# Substitutions in a nanobody against Vibrio Factor VIII intron 22 protein

The target was Factor VIII intron 22 protein from Vibrio, possibly a single domain of it.

Target sequence: MDSLHHQIFRNIDNYRLKAQDLKTEMYLCEAVLTKSNGCERALHAYNDACQKLVRRSQEVGDDYCAIRVLKKLHYALVNEMNNPDRGQAFRHKSYLLACDTLVEMCRLYRLYENEPRAQMCQEEFSRSITCNHPPKSH

Starting nanobody (VHH), numbered sequentially along the chain: EVKLVESGGGLVQPGGSLRLSCAASGSLSNFLAIGWYRQTPGKQRDLVADITSRGRLLYGDSVKGRFTISRDNTKNTVYLQMNSLKPEDTAVYYCYGFSRSLLNYWGQGTQVTVSS

The predicted pose of the binder on its target:
């Protein structure tokens, strides 16, 4: 009937209907991702929950909250893209999402004329990829 | 090598319109974000508008509602439609791209001057 993954995501949806706090949804999806041991649906659910909070924060003018949530998401995705206990598809998806969050962080820093912080984020991310995916040698 | 080439700048009266174009030497799918910055003498470059690979748009507060960014993937070109231009919009406008190879690309810039 329902798979374990379907049951997990249905439970998240039911909890969302009862909860009014986007931060609560974000933390629940984070917990599911941690327990999921490399589930792409849990990865996307966490990303989507964070992005909802980012958008709401921007709508009410709280860009400080938006940047904090984006950084939390970004570093979680960098950890997952570099996690040796994950399969290749999961790590690649984590990489693609990390690229998206990097872009969003840099856009906000540049909107507030903080080019040094934007450059630092771009350079840090570039180094993390190089360090964790060395080219195959000979 | 990736190149970004701007065109469409010029002199225009207040209330007028201009359309800037940025032609990329390769596919726009190679960019995580692409857009427009502007710079007046003695100031840092300010974000005017950009569009991400996911299609999300961002506009600077001073141009929101007056400028529209768009792209044409078949022509590998990004556009900035500038309406209701004000003297404060006078600047050098730069095309900017951040690639999937994590490299920054800047065009040469095109002058936009708004004066009567």
């Amino acid at each position: 009937m329902d798979s374990l993954h379907h049951q997990i995501f249905r439970n998240i949806d039911n909890y969302r209907l009862k909860a009014q706090d986007l931060k609560t949804e974000m933390y629940l999806c984070e917990a599911v991702l941690t327990k999921s041991n490399g589930c792409e649906r849990a990865l996307h659910a966490y990303n989507d929950a964070c992005q909802k909070l980012v958008r709401r924060s921007q709508e009410v003018g709280d860009d400080y909250c938006a940047i904090r949530v984006l950084k939390k998401l970004h570093y979680a995705l960098v950890n997952e893209m570099n996690n040796p206990d994950r399969g290749q598809a999961f790590r690649h998806k984590s990489y693609l999402l990390a690229c998206d969050t990097l872009v969003e962080m840099c856009r906000l820093y540049r909107l507030y004329e903080n080019e040094p912080r934007a450059q630092m984020c771009q350079e840090e991310f570039s180094r993390s990829i190089t360090c964790n995916h060395p080219p195959k040698s000979h | 090598e990736v190149k970004l080439v701007e065109s469409g700048g010029g002199l225009v009266q207040p209330g007028g319109s201009l359309r800037l174009s940025c032609a990329a030497s390769g596919s726009l799918s190679n960019f995580l974000a692409i857009g427009w910055y502007r710079q007046t003498p003695g100031k840092q470059r300010d974000l005017v508008a950009d569009i991400t690979s996911r299609g999300r748009l961002l506009y600077g507060d001073s141009v929101k509602g007056r400028f529209t960014i768009s792209r044409d993937n078949t022509k590998n070109t990004v556009y900035l439609q500038m309406n209701s231009l004000k003297p404060e919009d006078t600047a050098v406008y730069y095309c900017y791209g951040f690639s999937r190879s994590l490299l920054n690309y800047w065009g040469q810039g095109t002058q936009v001057t708004v004066s009567s």

All structures and changes in binding described here were predicted by computation, not measured.

## R54T

Binding was evaluated for R54T, which was predicted to weaken it. In the starting design, Arg54 in the binder's CDR2 lay against target Asp100 and formed a salt bridge with it. Threonine is short and uncharged, so loss of that pairing was a plausible cause, although the candidate could not be placed reliably on the target. The starting design remained the current lead.

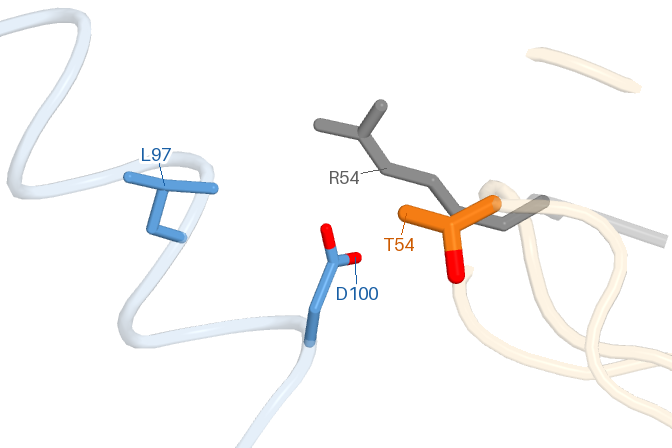
R54T is shown with the old side chain in gray, the new one in orange, and target Leu97 and Asp100 in blue. Dashes in these pictures mark polar contacts in a single prediction; the description keeps to bonds found in a majority of the models.

## R56E

The binder with R56E was predicted to outbind the current lead. Arg56 in CDR2 had made a hydrogen bond to target Gln51 and a salt bridge with target Glu104, but sat near the positive charge of target Arg55. Glutamate reversed the arrangement, pairing with Arg55 while facing a like charge at Glu104. The Gln51 bond disappeared, and a backbone hydrogen bond to target Arg107 persisted. Since either residue met one attraction and one repulsion, the gain suggested that Arg55 was the more influential neighbor. R56E was carried forward.

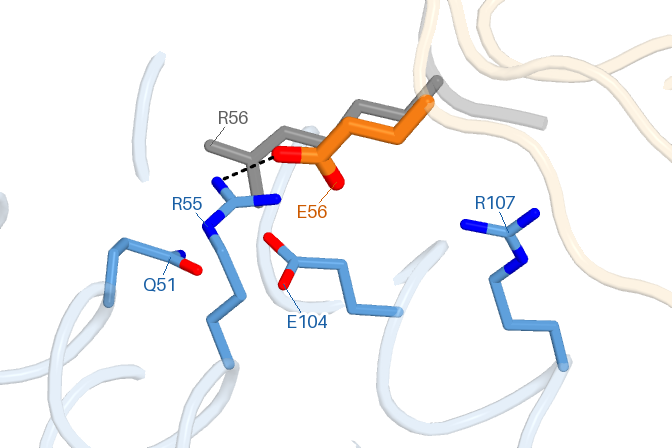
R56E is shown among target Gln51, Arg55, Glu104 and Arg107.

## R54W

Compared with the current lead, the R54W variant was judged far worse in predicted binding. The substitution removed the salt bridge from binder Arg54 to target Asp100, and no dependable model emerged to show what the indole ring did instead. In this background, which included binder Glu56, aromatic bulk apparently did not compensate for the lost charge. The candidate was dropped.

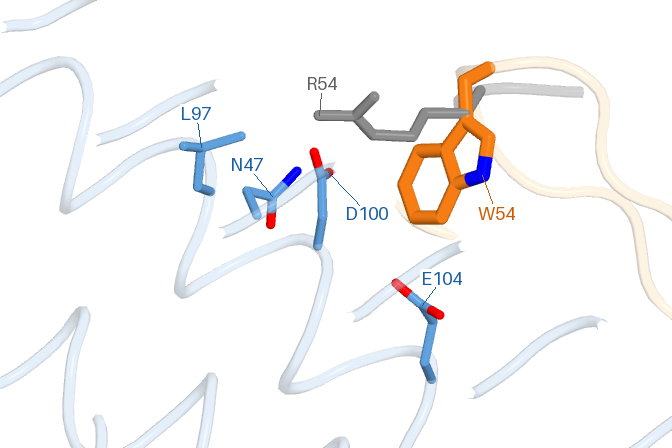
R54W is overlaid on the earlier design's pose, near target Asn47, Leu97, Asp100 and Glu104.

## L58E

With L58E, modelled binding deteriorated sharply. Leu58 in CDR2 had rested against target Arg107 and Leu111, whereas the candidate had no well-defined bound position. Glutamate could in principle pair with arginine, but it is a poor partner for leucine and for the hydrocarbon stem of arginine. The site probably called for nonpolar contact, and Leu58 was retained.

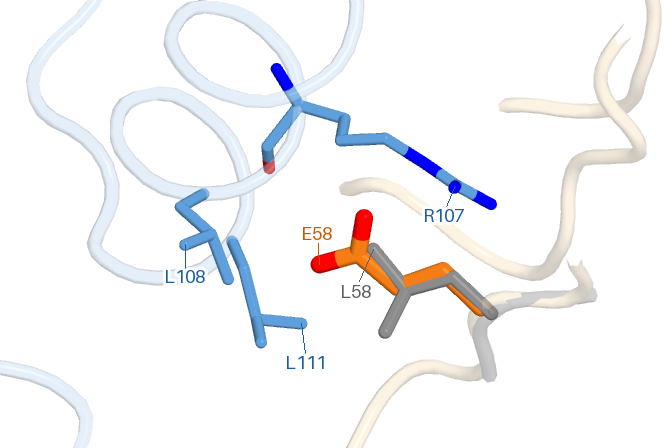
L58E is superimposed on the earlier design's pose, beside target Arg107, Leu108 and Leu111.

## L57I

For L57I, predicted binding showed no clear movement in either direction. Leu57 in CDR2 only grazed target Arg107, and isoleucine did the same. Shifting the branch point of such a peripheral side chain presumably altered little at the interface. The substitution was not adopted.

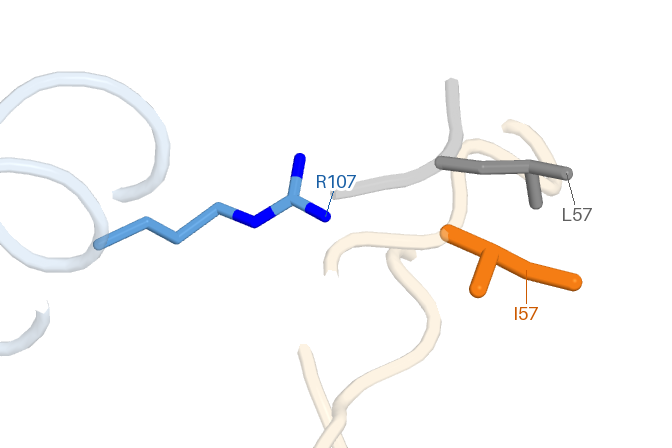
L57I is shown next to target Arg107.

## Y96F

Y96F was evaluated next and was predicted to hurt binding severely. Tyr96 in the binder's CDR3 had formed a hydrogen bond with target Arg110. Phenylalanine keeps the ring but lacks the hydroxyl, which can accept a hydrogen bond from arginine. The candidate's placement was uncertain, but so large a loss from so small a change pointed to the hydroxyl as important. Tyr96 was kept.

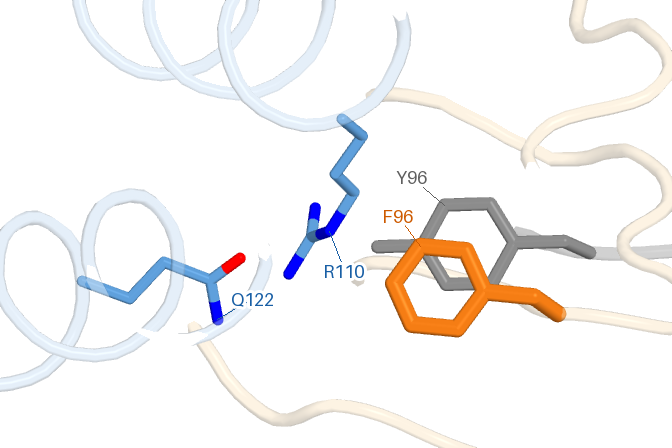
Y96F is shown with target Arg110 and Gln122.

## L103V

The binder with L103V roughly matched the current lead in computed binding. Neither Leu103 in CDR3 nor the smaller valine made a lasting contact with the target, consistent with a side chain that contributed little to recognition. The current lead was unchanged.

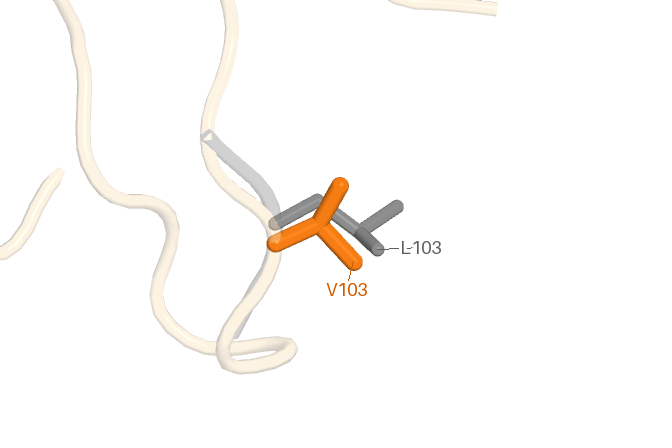
L103V is shown with no target residue near enough to be drawn.

## R54F + L58G + S101T

The R54F + L58G + S101T variant was set against the current lead, and its predicted binding was judged much poorer. In CDR2, Arg54 had paired with target Asp100, and Leu58 had covered target Arg107 and Leu111. Ser101 in CDR3 had only brushed target Pro135. Phenylalanine removed a charge and glycine an entire nonpolar side chain, either of which could have been costly. No reliable complex was obtained, and the individual effects could not be separated. None of the substitutions was kept.

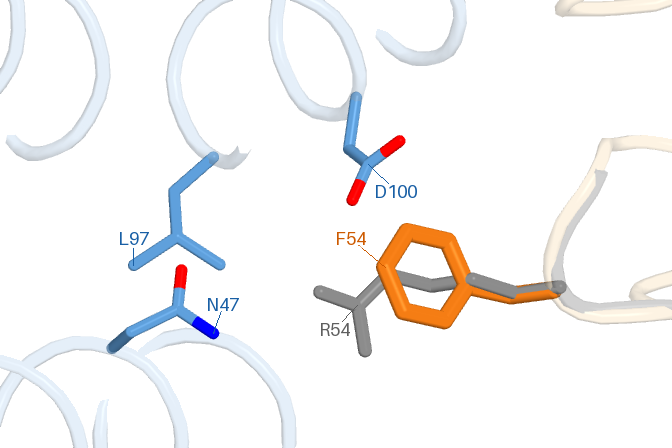
R54F is laid onto the earlier design's pose, near target Asn47, Leu97 and Asp100.

## N104K

The finding for N104K was a steep decline in expected binding. Asn104 in the binder's CDR3 made only light contact with target Gln122 in the current lead, and the lysine variant could not be positioned with confidence. A longer, charged side chain may have been hard to accommodate, but the slight original contact did not explain the size of the loss. Asn104 stayed.

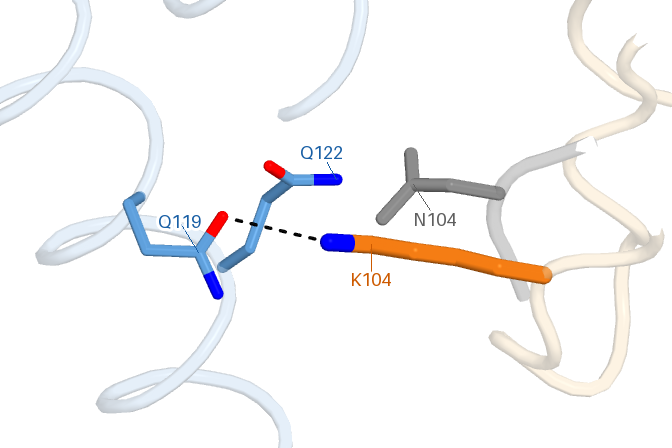
N104K is shown near target Gln119 and Gln122.

## S29D + R54W + E56S

With S29D + R54W + E56S, predicted binding moved upward. In CDR1, Ser29 had touched target His138, while Asp29 had no persistent partner. In CDR2, Trp54 exchanged the salt bridge to target Asp100 for broad contact across target Asp100, Val103 and Glu104. Ser56 gave up both the attraction to target Arg55 and the repulsion from Glu104. It kept the backbone hydrogen bond to target Arg107 and added a further hydrogen bond to that residue.

R54W alone had been strongly unfavorable, so its effect evidently depended on the accompanying substitutions. One possibility was that a small, neutral residue at position 56 suited the acidic target surface better than glutamate once the positive Arg54 was gone. No single substitution could be credited, and all three entered the current lead.

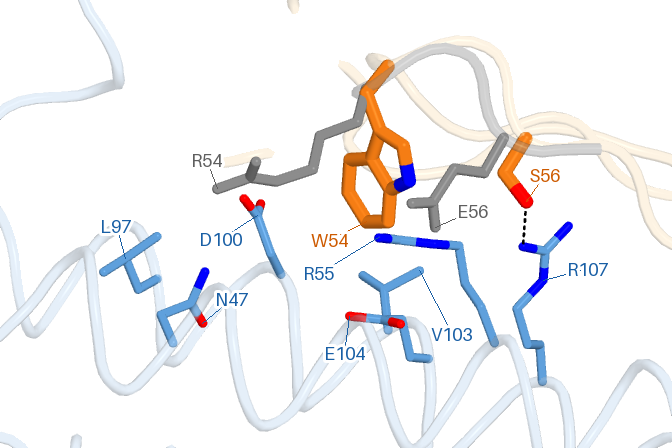
R54W and E56S are shown with nearby target residues, including Arg55, Asp100, Val103, Glu104 and Arg107.

## L32W

Binding was computed for L32W, which impaired it greatly. Leu32 in CDR1 had sat against target Val103. Tryptophan kept that contact and also reached target Cys99, but binder Leu58 lost its contact with target Leu111. The larger ring may have shifted the binder enough to loosen packing elsewhere. Leu32 was retained.

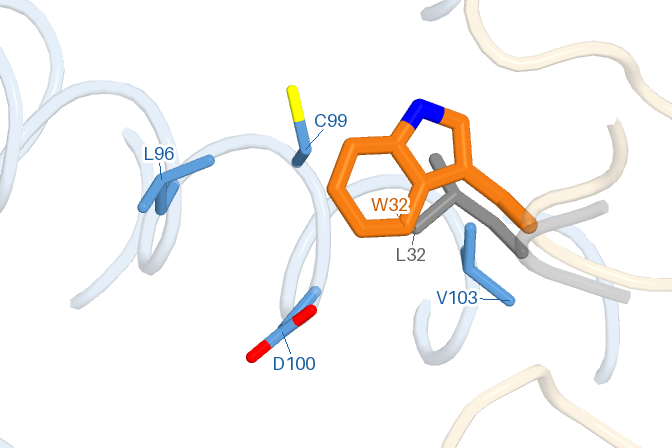
L32W is shown beside target Leu96, Cys99, Asp100 and Val103.

## D29T + L102F + N104S

The binder with D29T + L102F + N104S was predicted to underperform the current lead by a wide margin. Asp29 in CDR1 had no stable target contact. In CDR3, however, binder Leu102 had leaned on target Phe125, and binder Asn104 had been hydrogen-bonded to target Gln122. The candidate yielded no trustworthy bound structure. Extra bulk at position 102 and shorter reach at 104 were the likelier causes, though neither was isolated. The set was discarded.

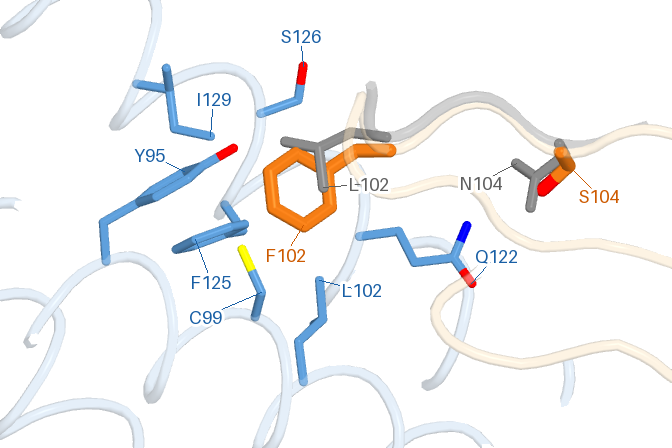
L102F and N104S are shown with surrounding target residues, including Gln122, Phe125 and Ser126.

## W54R + S56R + L57I

Relative to the current lead, modelled binding of the W54R + S56R + L57I variant was judged far weaker. In CDR2, Arg54 regained its salt bridge with target Asp100 but lacked tryptophan's contacts with target Val103 and Glu104. Arg56 bonded to target Gln51, pressed against the like-charged target Arg55, and kept only the backbone hydrogen bond to target Arg107. Ile57 remained marginal. Elsewhere, binder Asp50 gained packing against Arg107, while binder Leu58 parted from target Leu111.

Because L57I had been neutral earlier, the loss probably arose from the two restored arginines, although their shares were unresolved. Trp54 and Ser56 remained in the current lead.

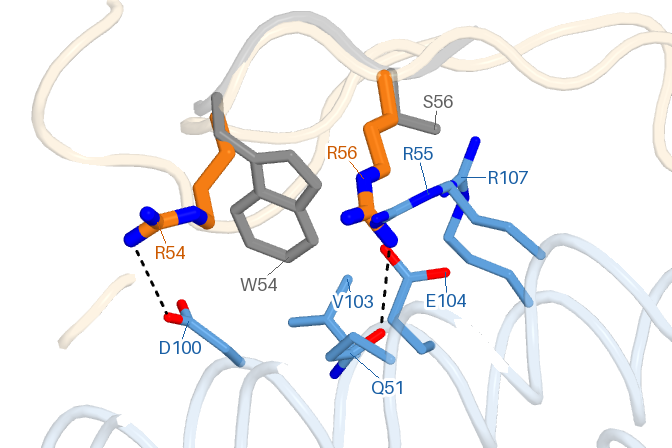
S56R and W54R are shown among target Gln51, Arg55, Asp100, Val103, Glu104 and Arg107.

## D50E + W54S + Y96S

For D50E + W54S + Y96S, predicted binding deteriorated markedly. In CDR2, Asp50 had formed a salt bridge with target Arg107, and Trp54 had spanned target Asp100, Val103 and Glu104. Tyr96 in CDR3 had bonded to target Arg110. Glutamate preserved the charge but lengthened the side chain, while the serines removed aromatic surface and reach. The binding arrangement was left unresolved, and any of these changes could have contributed. None was carried forward.

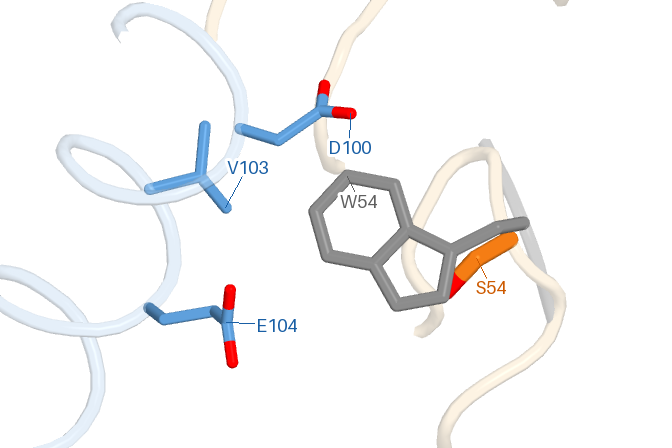
W54S is overlaid on the earlier design's pose, beside target Asp100, Val103 and Glu104.

## L32P

L32P sent expected binding steeply downward. Leu32 had supplied nonpolar contact with target Val103, and the proline variant had no convincing placement. Proline reaches less far and restricts the backbone, so it may have both weakened that contact and distorted CDR1. The current lead stood.

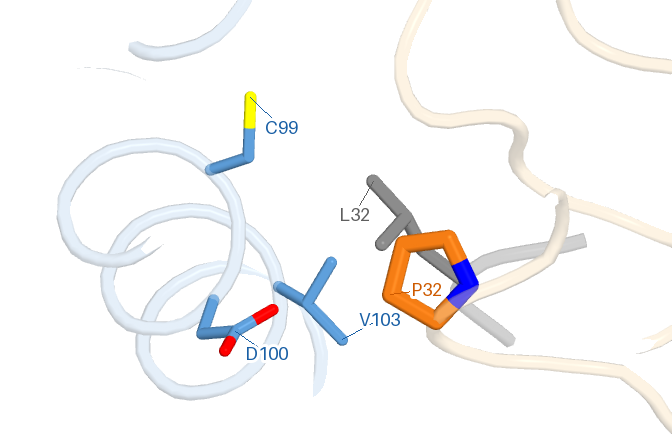
L32P is shown near target Cys99, Asp100 and Val103.

## L32F

On evaluation, L32F was predicted to hurt binding substantially. Phenylalanine is hydrophobic like the leucine that met target Val103, yet the candidate gave no reliable model of the complex. Together with the tryptophan and proline results, this suggested that the CDR1 site depended on leucine's size and shape as well as its hydrophobicity. Leu32 was again kept.

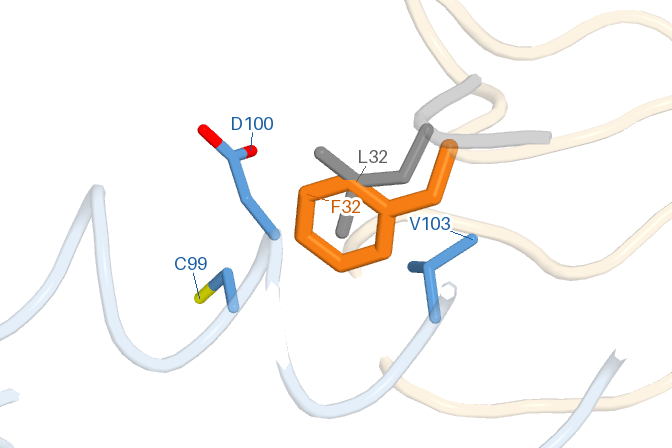
L32F is shown alongside target Cys99, Asp100 and Val103.

## A33L

The binder with A33L was predicted to bind more strongly than the current lead. Ala33 in CDR1 had scarcely reached target Val103, whereas leucine settled against both Val103 and target Arg107. The longer nonpolar side chain probably filled space that alanine had left open between these residues, which lie a helical turn apart. A33L was adopted.

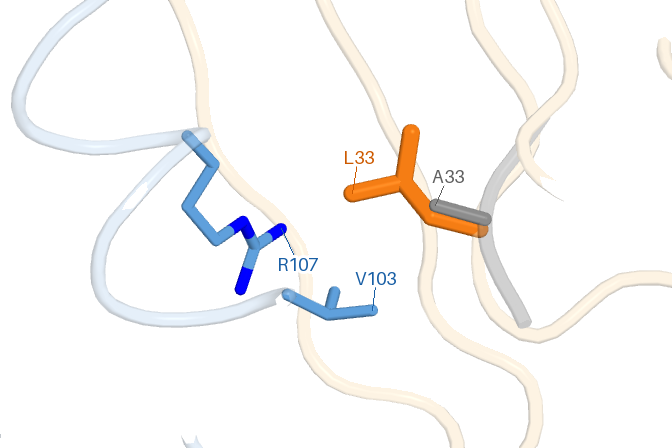
A33L is shown with target Val103 and Arg107.

## S29D + A33L + R54W + R56S: the final design

The best design overall carried S29D + A33L + R54W + R56S relative to the start. Its predicted binding was far better than that of the starting nanobody, and its interface was modelled with confidence.

Final sequence: EVKLVESGGGLVQPGGSLRLSCAASGSLDNFLLIGWYRQTPGKQRDLVADITSWGSLLYGDSVKGRFTISRDNTKNTVYLQMNSLKPEDTAVYYCYGFSRSLLNYWGQGTQVTVSS

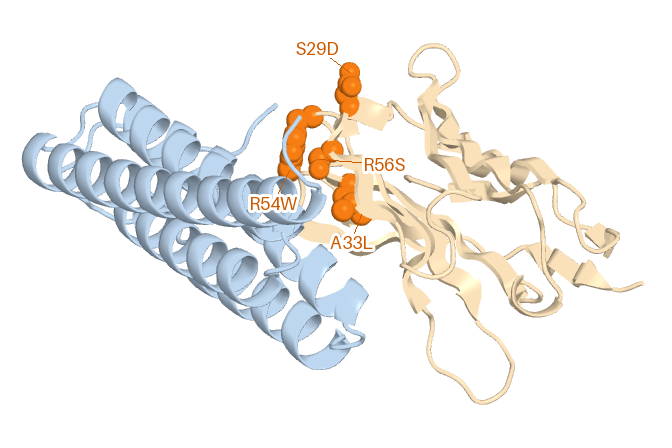
The whole final complex is shown with the target in pale blue, the binder in pale orange, and the side chains that differ from the start as orange spheres.

## What the predictions favored

The predictions favored closely fitted packing along the helical surface of the target from Asp100 to Leu111. Binder Leu32 and Leu33 met target Val103, binder Leu33 and Leu58 lay against target Arg107, and binder Leu47 and Leu58 covered target Leu111. A broad aromatic residue at binder position 54 was favored in combination with a small hydrogen-bonding residue at 56, but not when introduced alone.

The target's Arg107 and Arg110 also had polar partners: the acidic Asp50 and neutral Ser56 of the binder for the former, and binder Tyr96, whose hydroxyl appeared important, for the latter. Binder Asn104 bonded to target Gln122. Further packing came from binder Tyr37 on target Arg110, binder Phe98 on target Leu102, Val103 and Gln122, and binder Leu102 on target Phe125, although these packing roles were not tested individually.

Conservative changes at binder positions 57 and 103 made little difference. The predictions argued against phenylalanine, tryptophan or proline at position 32, threonine at 54, glutamate at 58, phenylalanine at 96, lysine at 104, and a return to arginines at both 54 and 56.